# Replacements in a nanobody against a bacterial Pleckstrin homology domain

The nanobody covered a surface of a bacterial Pleckstrin homology domain-containing protein where a helix lay beside beta strands and a connecting loop. Acidic and basic side chains mingled there with hydrophobic ones.

Target sequence: MGLLSGILGNASEAKSDIIEKELKTMLIDGEAVEKAYKLIRDLIIVTNRRLIVVDKQGVTGKKVDYLTVPFSKINRFSKESAGTLDLDQEMKIWVNGKVEPLAFKFKRDANIDDFYRVLSKSIL

Starting nanobody: QLQLVESGGGLVQAGGSMRLSCAASGTINVYTMGWHRQAPGKQRELVAKILGSDTDYDDSVKGRFTISRDNTKNTVYLQMNSLKVEDTAVYYCAAYRLFLEEPNYWGQGTQVTVSS

In silico complex, binder last:
Amino acid sequence: MGLLSGILGNASEAKSDIIEKELKTMLIDGEAVEKAYKLIRDLIIVTNRRLIVVDKQGVTGKKVDYLTVPFSKINRFSKESAGTLDLDQEMKIWVNGKVEPLAFKFKRDANIDDFYRVLSKSIL
Amino acid sequence: QLQLVESGGGLVQAGGSMRLSCAASGTINVYTMGWHRQAPGKQRELVAKILGSDTDYDDSVKGRFTISRDNTKNTVYLQMNSLKVEDTAVYYCAAYRLFLEEPNYWGQGTQVTVSS
């Protein structure tokens, strides 16, 4: 077991503890986690009220940023189709008041289709 | 940190019904919750899990068992109907930590015995 592997593993578990603690304080009455997605660069929490985008990609990975996107503020969203190549797929979400979309990269497995469906259910 | 305490187990006749409860020591609204069981001489196996409104069941219990949760009471339930002798096991409440694939918190278990 290399030092880097151990550090990354421990950091991931420590971040999970921090995120769980923070979510418990952030959720309001009647709010609960409905889905959670671990993406290549981002973590996405879907509640019955909003998206919480958790950015864990700091230089050292020690700080965690929480971006709330209410479902009512999502303008539109898109995903790349699965190609014949084994490439990562991108989901884009446009929020009111911001020209550039939020971009999320998914591994080639089935998570992107599930997230697209969950957004559709939450917004439409 | 999160403590889980099962109740409601006991002896029941085949074809009968029973409801298990799992009381948590804190808020569960951020966790996937589940029920596992371990029959004598067998490995512990997943029975059902729930996150938000999404549920998933082992094929052997589909249509007979229903998992539910009450986040305001920090309680998870397993309604077991049409019980079979094969359902005899120790039933464990479990919580999956966010972004982890396996449960990290376990209850002590409650015995369910189905007699023929």
């Amino acid at each position: 077991m290399g030092l880097l592997s151990g550090i990354l593993g421990n950091a991931s578990e420590a971040k999970s503890d921090i995120i769980e603690k923070e979510l418990k304080t952030m959720l309001i009455d009647g709010e609960a986690v409905e889905k959670a997605y671990k993406l290549i660069r981002d973590l996405i929490i879907v509640t019955n009220r909003r998206l919480i985008v958790v950015d864990k990609q700091g230089v050292t990975g020690k700080k965690v940023d929480y971006l709330t996107v209410p479902f009512s503020k999502i303008n539109r969203f898109s995903k790349e189709s699965a190609g014949t190549l084994d490439l990562d797929q991108e989901m884009k979400i446009w929020v009111n008041g911001k020209v550039e979309p939020l971009a999320f990269k998914f591994k080639r497995d089935a998570n992107i289709d599930d997230f697209y469906r969950v957004l559709s259910k939450s917004i439409l | 940190q999160l403590q889980l305490v099962e109740s409601g187990g006991g002896l029941v006749q085949a074809g009968g019904s029973m409801r298990l409860s799992c009381a948590a020591s804190g808020t569960i609204n951020v966790y996937t919750m589940g029920w596992h069981r371990q029959a004598p001489g067998k490995q512990r196996e997943l029975v059902a899990k729930i996150l938000g409104s999404d549920t998933d069941y082992d094929d052997s219990v589909k249509g007979r068992f229903t998992i539910s949760r009450d986040n305001t009471k920090n309680t998870v339930y397993l309604q077991m109907n049409s019980l079979k002798v094969e359902d005899t096991a120790v039933y464990y409440c479990a919580a999956y930590r966010l972004f982890l694939e396996e449960p990290n918190y376990w209850g002590q278990g409650t015995q369910v015995t189905v007699s023929s």

Residues are numbered sequentially along each chain, not by an antibody scheme. Every structure and every effect on binding described here came from computation, not experiment.

At the start, the binder's CDR1 reached from the target's loop at E31 to V33 across to its helix at E20 to K24. CDR2 lay along target V33 to K35. CDR3 met target D17 and E20 on the helix, as well as the strand residues A36, Y37, K38, L43 and I45.

## V30I

With V30I in CDR1, predicted binding went up, and this design became the running best. Valine had rested against target L23, K24 and V33. Isoleucine kept K24 and V33 and reached E20 in place of L23. Its extra carbon may have filled the space beside the helix better, although binder T27 and F99 lost touch with target K24 and K38, respectively.

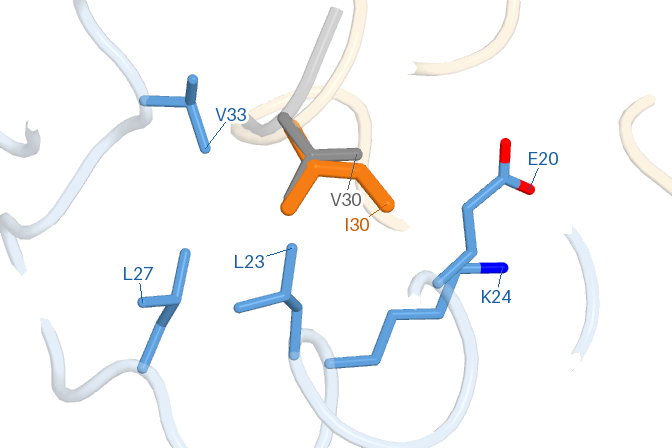
V30I is shown with the old side chain in gray, the new one in orange, and target E20, L23, K24, L27 and V33 in blue. Here and below, any dashes link polar atoms that lie close in one sampled model; the text counts only contacts that most of the models share.

## Y31Q

Introducing Y31Q into CDR1 greatly decreased the predicted affinity. Tyrosine had hydrogen-bonded to target E20 and K24 while lying against K24. The glutamine design could not be placed reliably, so its contacts were unknown. Glutamine can form hydrogen bonds too, which suggested that the ring's shape or reach mattered.

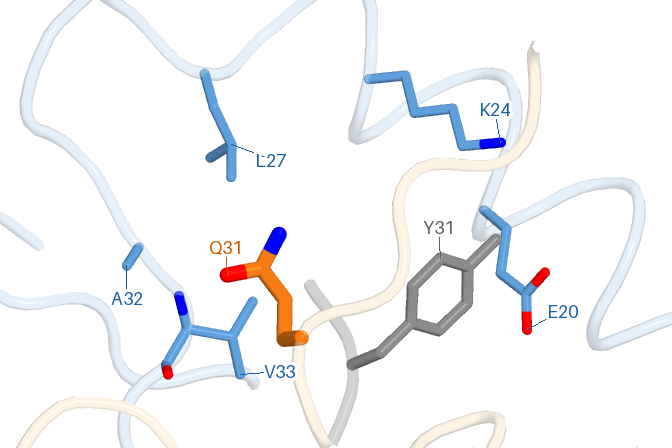
Y31Q is laid onto the earlier design's pose, near target E20, K24 and V33.

## D56E+L100S

For the binder carrying D56E+L100S, modelled association was favored over the running best, and both replacements were carried forward. Position 56 in CDR2 had no lasting target contact with either side chain. In CDR3, leucine had only grazed target E13, and serine made no stable contact. The contacts did not explain the gain, and neither replacement could be credited alone.

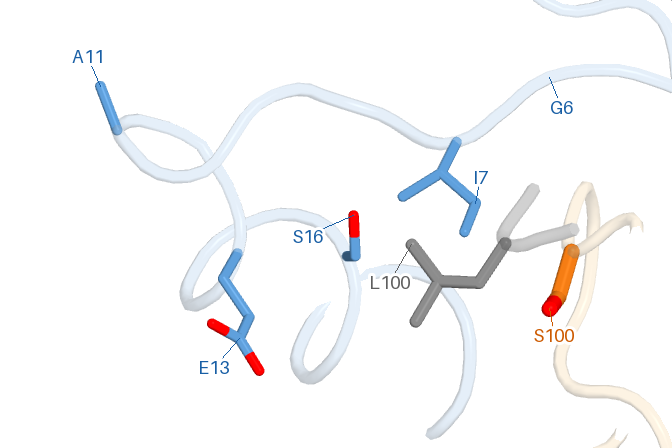
L100S is shown near target G6, I7, A11, E13 and S16.

## F99R

Predicted binding went down with F99R in CDR3, so phenylalanine stayed. Its ring had lain across target A36, Y37, K38, L43 and I45. Arginine gave up those contacts, hydrogen-bonded to target S16 and brought its positive charge close to target K56. The new bond probably could not repay the lost hydrophobic packing and the added repulsion.

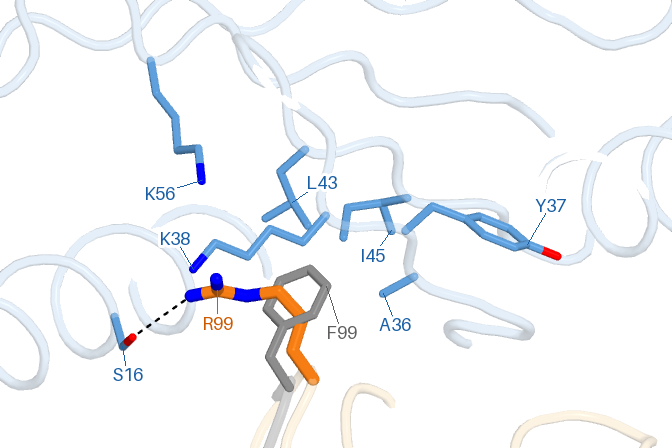
F99R is shown with target S16, A36, Y37, K38, L43, I45 and K56.

## N29S+E56D

Introducing N29S+E56D left the computed affinity about the same, and the running best stood. In CDR1, serine lost asparagine's hydrogen bond to the backbone of target E31, but kept the contact with A32 and the backbone pairing with V33. Binder position 56 still held nothing on the target. The E31 bond seemed dispensable, unless the two replacements offset each other.

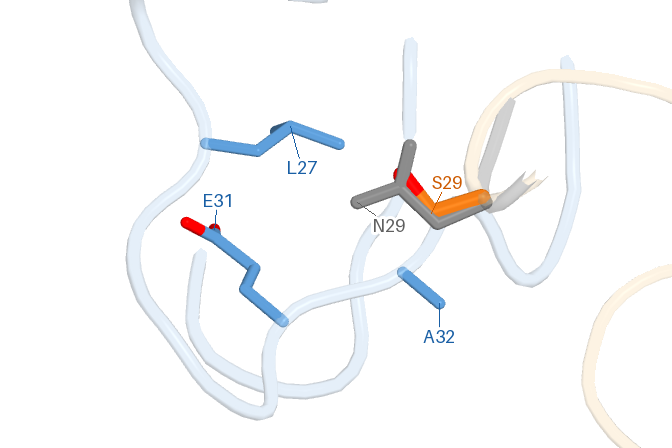
N29S is shown beside target L27, E31 and A32.

## G52R+S100I

With G52R+S100I, predicted association was strongly disfavored relative to the running best. Glycine in CDR2 had formed a backbone hydrogen bond with target V33. Arginine lost it, instead touching target A32, E34 and N48 and forming a salt bridge with E34. Binder S53 also lost its bond to target E34, and binder L98 its contact with target I45.

Binder position 100 made no stable contact either way. The bulky arginine may have disturbed a close backbone fit, though it was not tested alone.

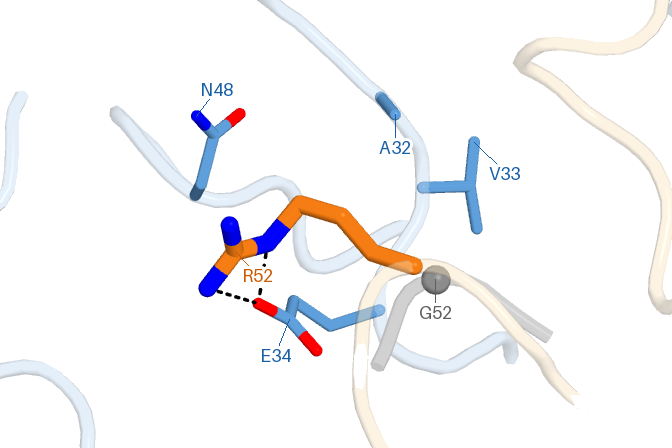
G52R is shown with target A32, V33, E34 and N48.

## N29L+R97G

Modelled binding fell steeply with N29L+R97G, and neither was kept. Leucine lost the hydrogen bond to target E31, preserved the contacts with A32 and V33, and added L27, while binder T27 regained target K24. In CDR3, arginine had formed salt bridges with target D17 and E20, whereas glycine scarcely reached E20. Losing those charge pairs was a plausible cause, but this design could not separate the two replacements.

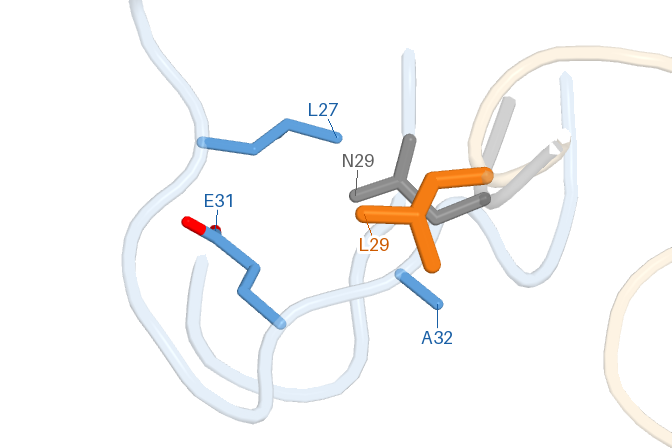
N29L is shown beside target L27, E31 and A32.

## R97G+E101T

Putting R97G+E101T into CDR3 sharply decreased the expected affinity. Glycine again gave up the salt bridges to target D17 and E20, while threonine rested against target S5 just as glutamate had. Suspicion therefore fell on the replacement shared with the previous design, and the running best was unchanged.

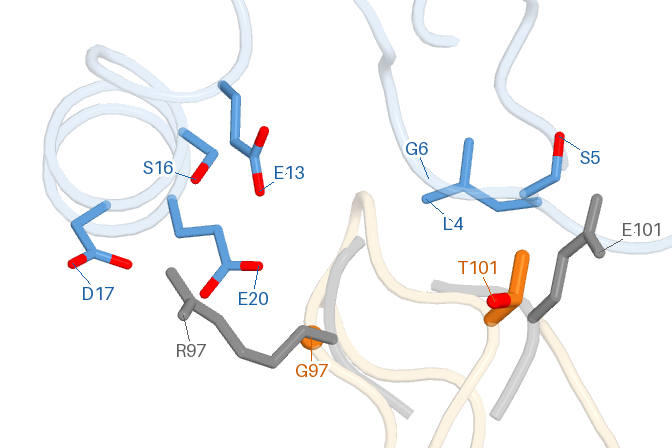
R97G+E101T is shown with target residues including S5, D17 and E20.

## K49W

For the binder carrying K49W in CDR2, computed association was on par with the running best, and lysine was retained. Lysine had made no persistent target contact, while tryptophan reached target L3, near the start of the chain. This added hydrophobic contact, outside the main site, brought no evident benefit.

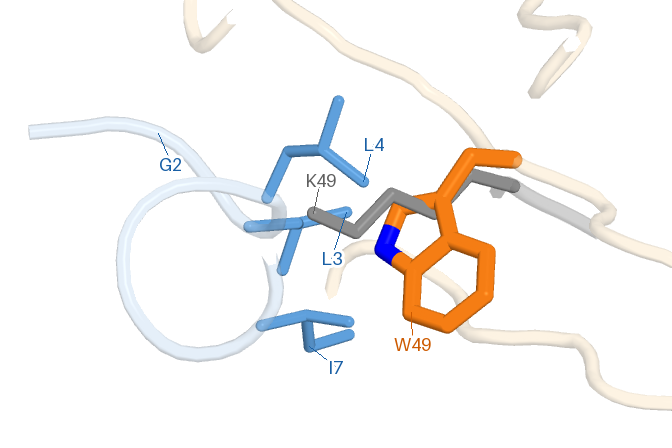
K49W is shown near target G2, L3, L4 and I7.

## R97G

With R97G alone, predicted binding dropped far below the running best. The salt bridges to target D17 and E20 vanished, and the nanobody shifted. Binder G52 and S53 lost their hydrogen bonds to target V33 and E34, and binder F99 left target I45. This replacement was thus sufficient for a large loss, perhaps because the hold on the helix also steadied the rest of the interface.

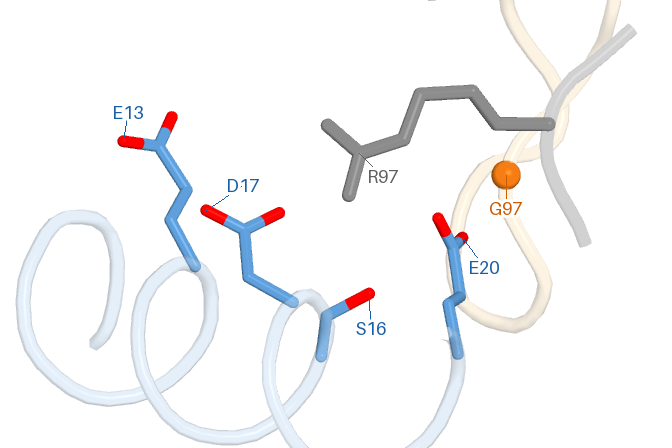
R97G is shown with target E13, S16, D17 and E20.

## R97N

Introducing R97N decreased the modelled affinity, so arginine remained. Asparagine still leaned on target E20 but formed neither salt bridge. The loss was milder than with glycine, suggesting that side-chain contact at this position was worth something and that a positive charge facing the helix's acids was worth more.

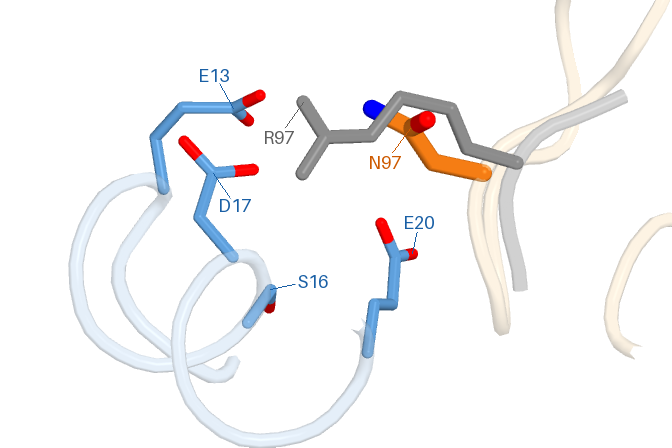
R97N is shown with target E13, S16, D17 and E20.

## Y31N

For the Y31N design, predicted association was heavily disfavored relative to the running best. Tyrosine had lain against target K24 and hydrogen-bonded to it, whereas asparagine only brushed target E20. The nanobody moved, its D54 gaining contact with target K35 and its R97 losing the salt bridge to target E20. Both amides had now fared badly here, which suggested that polarity alone could not substitute for tyrosine.

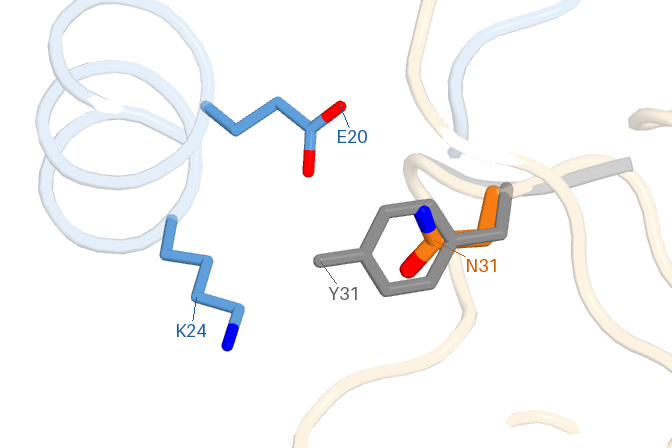
Y31N is shown beside target E20 and K24.

## E102G

Computed binding went up with E102G in CDR3, giving a new running best. Neither glutamate nor glycine had a lasting target contact, and binder L98 lost its contact with target I45, so the contacts offered no explanation. Removing a negative charge or freeing the loop's backbone might have helped.

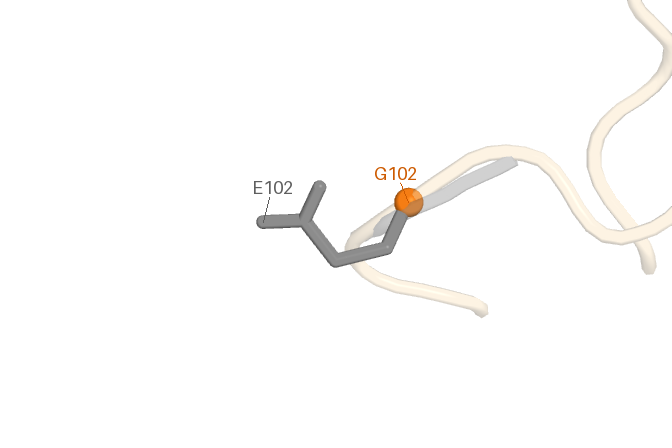
E102G is shown with no target residue close enough to be drawn.

## I30R+R97K

Introducing I30R+R97K increased the predicted affinity, and both joined the running best. Isoleucine had touched target E20, K24 and V33. The new R30 formed a salt bridge with target E20, hydrogen-bonded to its backbone, and lay against L23 and K24, despite the like charge of K24. Binder K97 kept the salt bridge to target D17 and touched S16 and E20, but no longer paired its charge with E20.

Elsewhere, binder Y31 traded its hold on target K24 for packing against E20. Binder L51 gained target K35, binder L98 gained target V33, and binder G52 lost its backbone bond to V33. Giving each of the two helix acids its own positive partner may have explained the gain, which belonged to the pair of replacements.

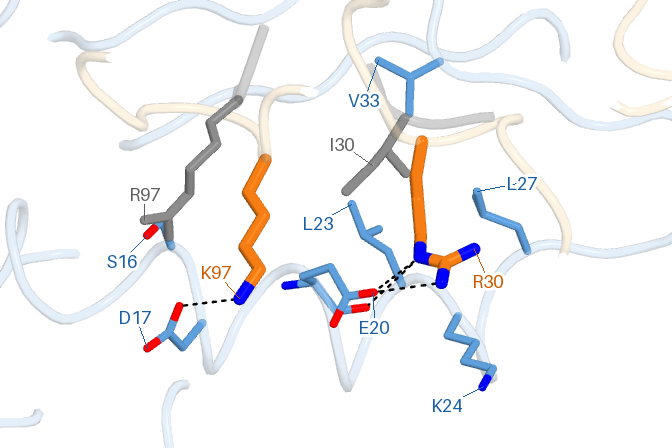
I30R+R97K is shown with target residues including S16, D17, E20, L23 and K24.

## K97R

For the binder carrying the reversal K97R, modelled association was disfavored relative to the running best. Arginine kept the salt bridge to target D17 and the contact with E20, but lost S16 and did not recover its earlier salt bridge to E20. Lysine stayed. With binder R30 already engaging target E20, the smaller charged group seemed to fit better.

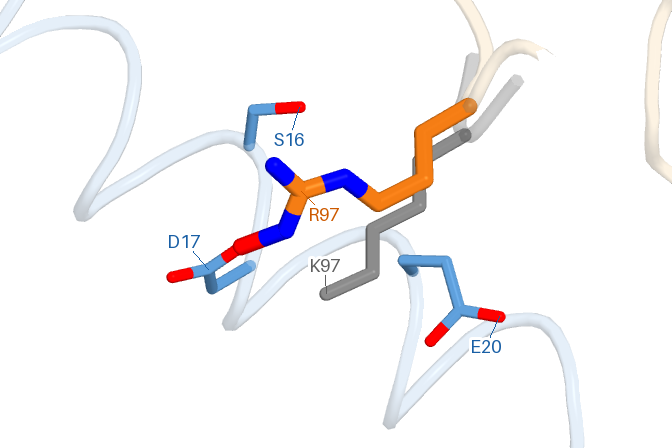
K97R is shown with target S16, D17 and E20.

## K49M+L51W

Expected binding went far down with K49M+L51W in CDR2, and both were discarded. Lysine had held no regular target contact, while leucine had sat against target V33, E34 and K35. No dependable arrangement of the new complex emerged. Tryptophan may have been too large for that spot, although a contribution from K49M could not be excluded.

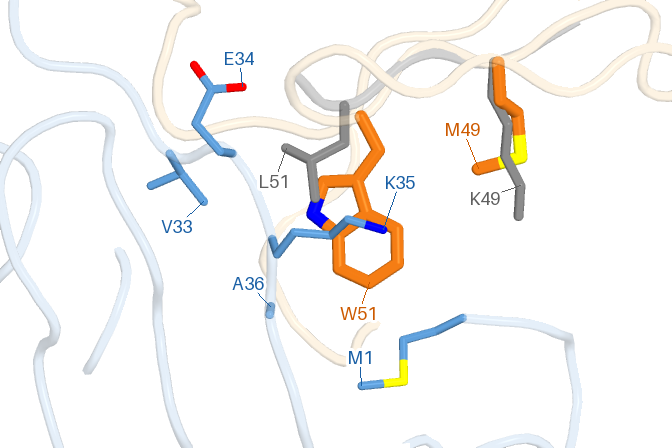
K49M+L51W is laid onto the earlier design's pose, near target M1, V33, E34, K35 and A36.

## F99A

Introducing F99A greatly decreased the computed affinity, and the running best stood. Phenylalanine had contacted target I19 on the helix and A36, Y37, K38, L43 and I45 on the strands. With alanine, the nanobody's position was too uncertain to assign contacts. A methyl group presumably left most of this patch uncovered. Together with F99R, this pointed to a need for both bulk and hydrophobic character.

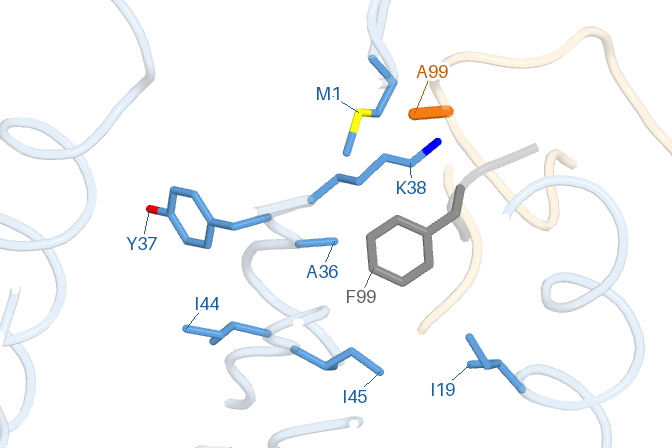
F99A is laid onto the earlier design's pose, near target I19, A36, Y37, K38 and I45.

## The final design

The best design overall was the one produced by I30R+R97K. It differed from the start by V30R+D56E+R97K+L100S+E102G, and it was predicted to bind far better, with a confidently modelled interface.

Final nanobody: QLQLVESGGGLVQAGGSMRLSCAASGTINRYTMGWHRQAPGKQRELVAKILGSDTEYDDSVKGRFTISRDNTKNTVYLQMNSLKVEDTAVYYCAAYKLFSEGPNYWGQGTQVTVSS

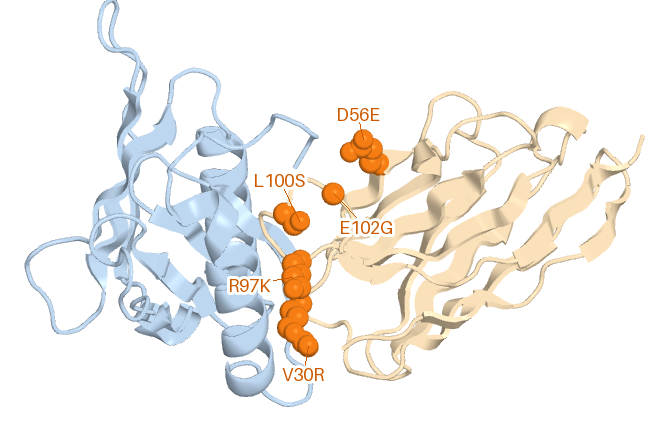
The final complex is shown with the target in pale blue, the binder in pale orange, and side chains that differ from the start as orange spheres.

## What this target wanted from a binder

The predictions favored positive side chains facing the acids of the target's helix, with binder R30 paired with target E20 and binder K97 with target D17. Once R30 was present, lysine was preferred to arginine at 97. They also favored two aromatic binder residues over every alternative tried: Y31 against the helix and F99 on the largely hydrophobic strand patch.

Around this core, binder L51 and L98 supplied nonpolar contacts, binder D54 formed a salt bridge with target K35, and binder position 29 paired its backbone with target V33, apparently tolerating serine as well as asparagine. Binder E56 and S100 helped as a pair and G102 helped alone, for reasons the contacts did not reveal.

The predictions argued against glycine or asparagine at binder position 97, amides at 31, and alanine or arginine at 99. Added bulk at 51 or 52 also looked risky, though that evidence came only from paired replacements. New contacts were no guarantee of better predicted binding, particularly when they lay outside the main site or came at the cost of existing ones.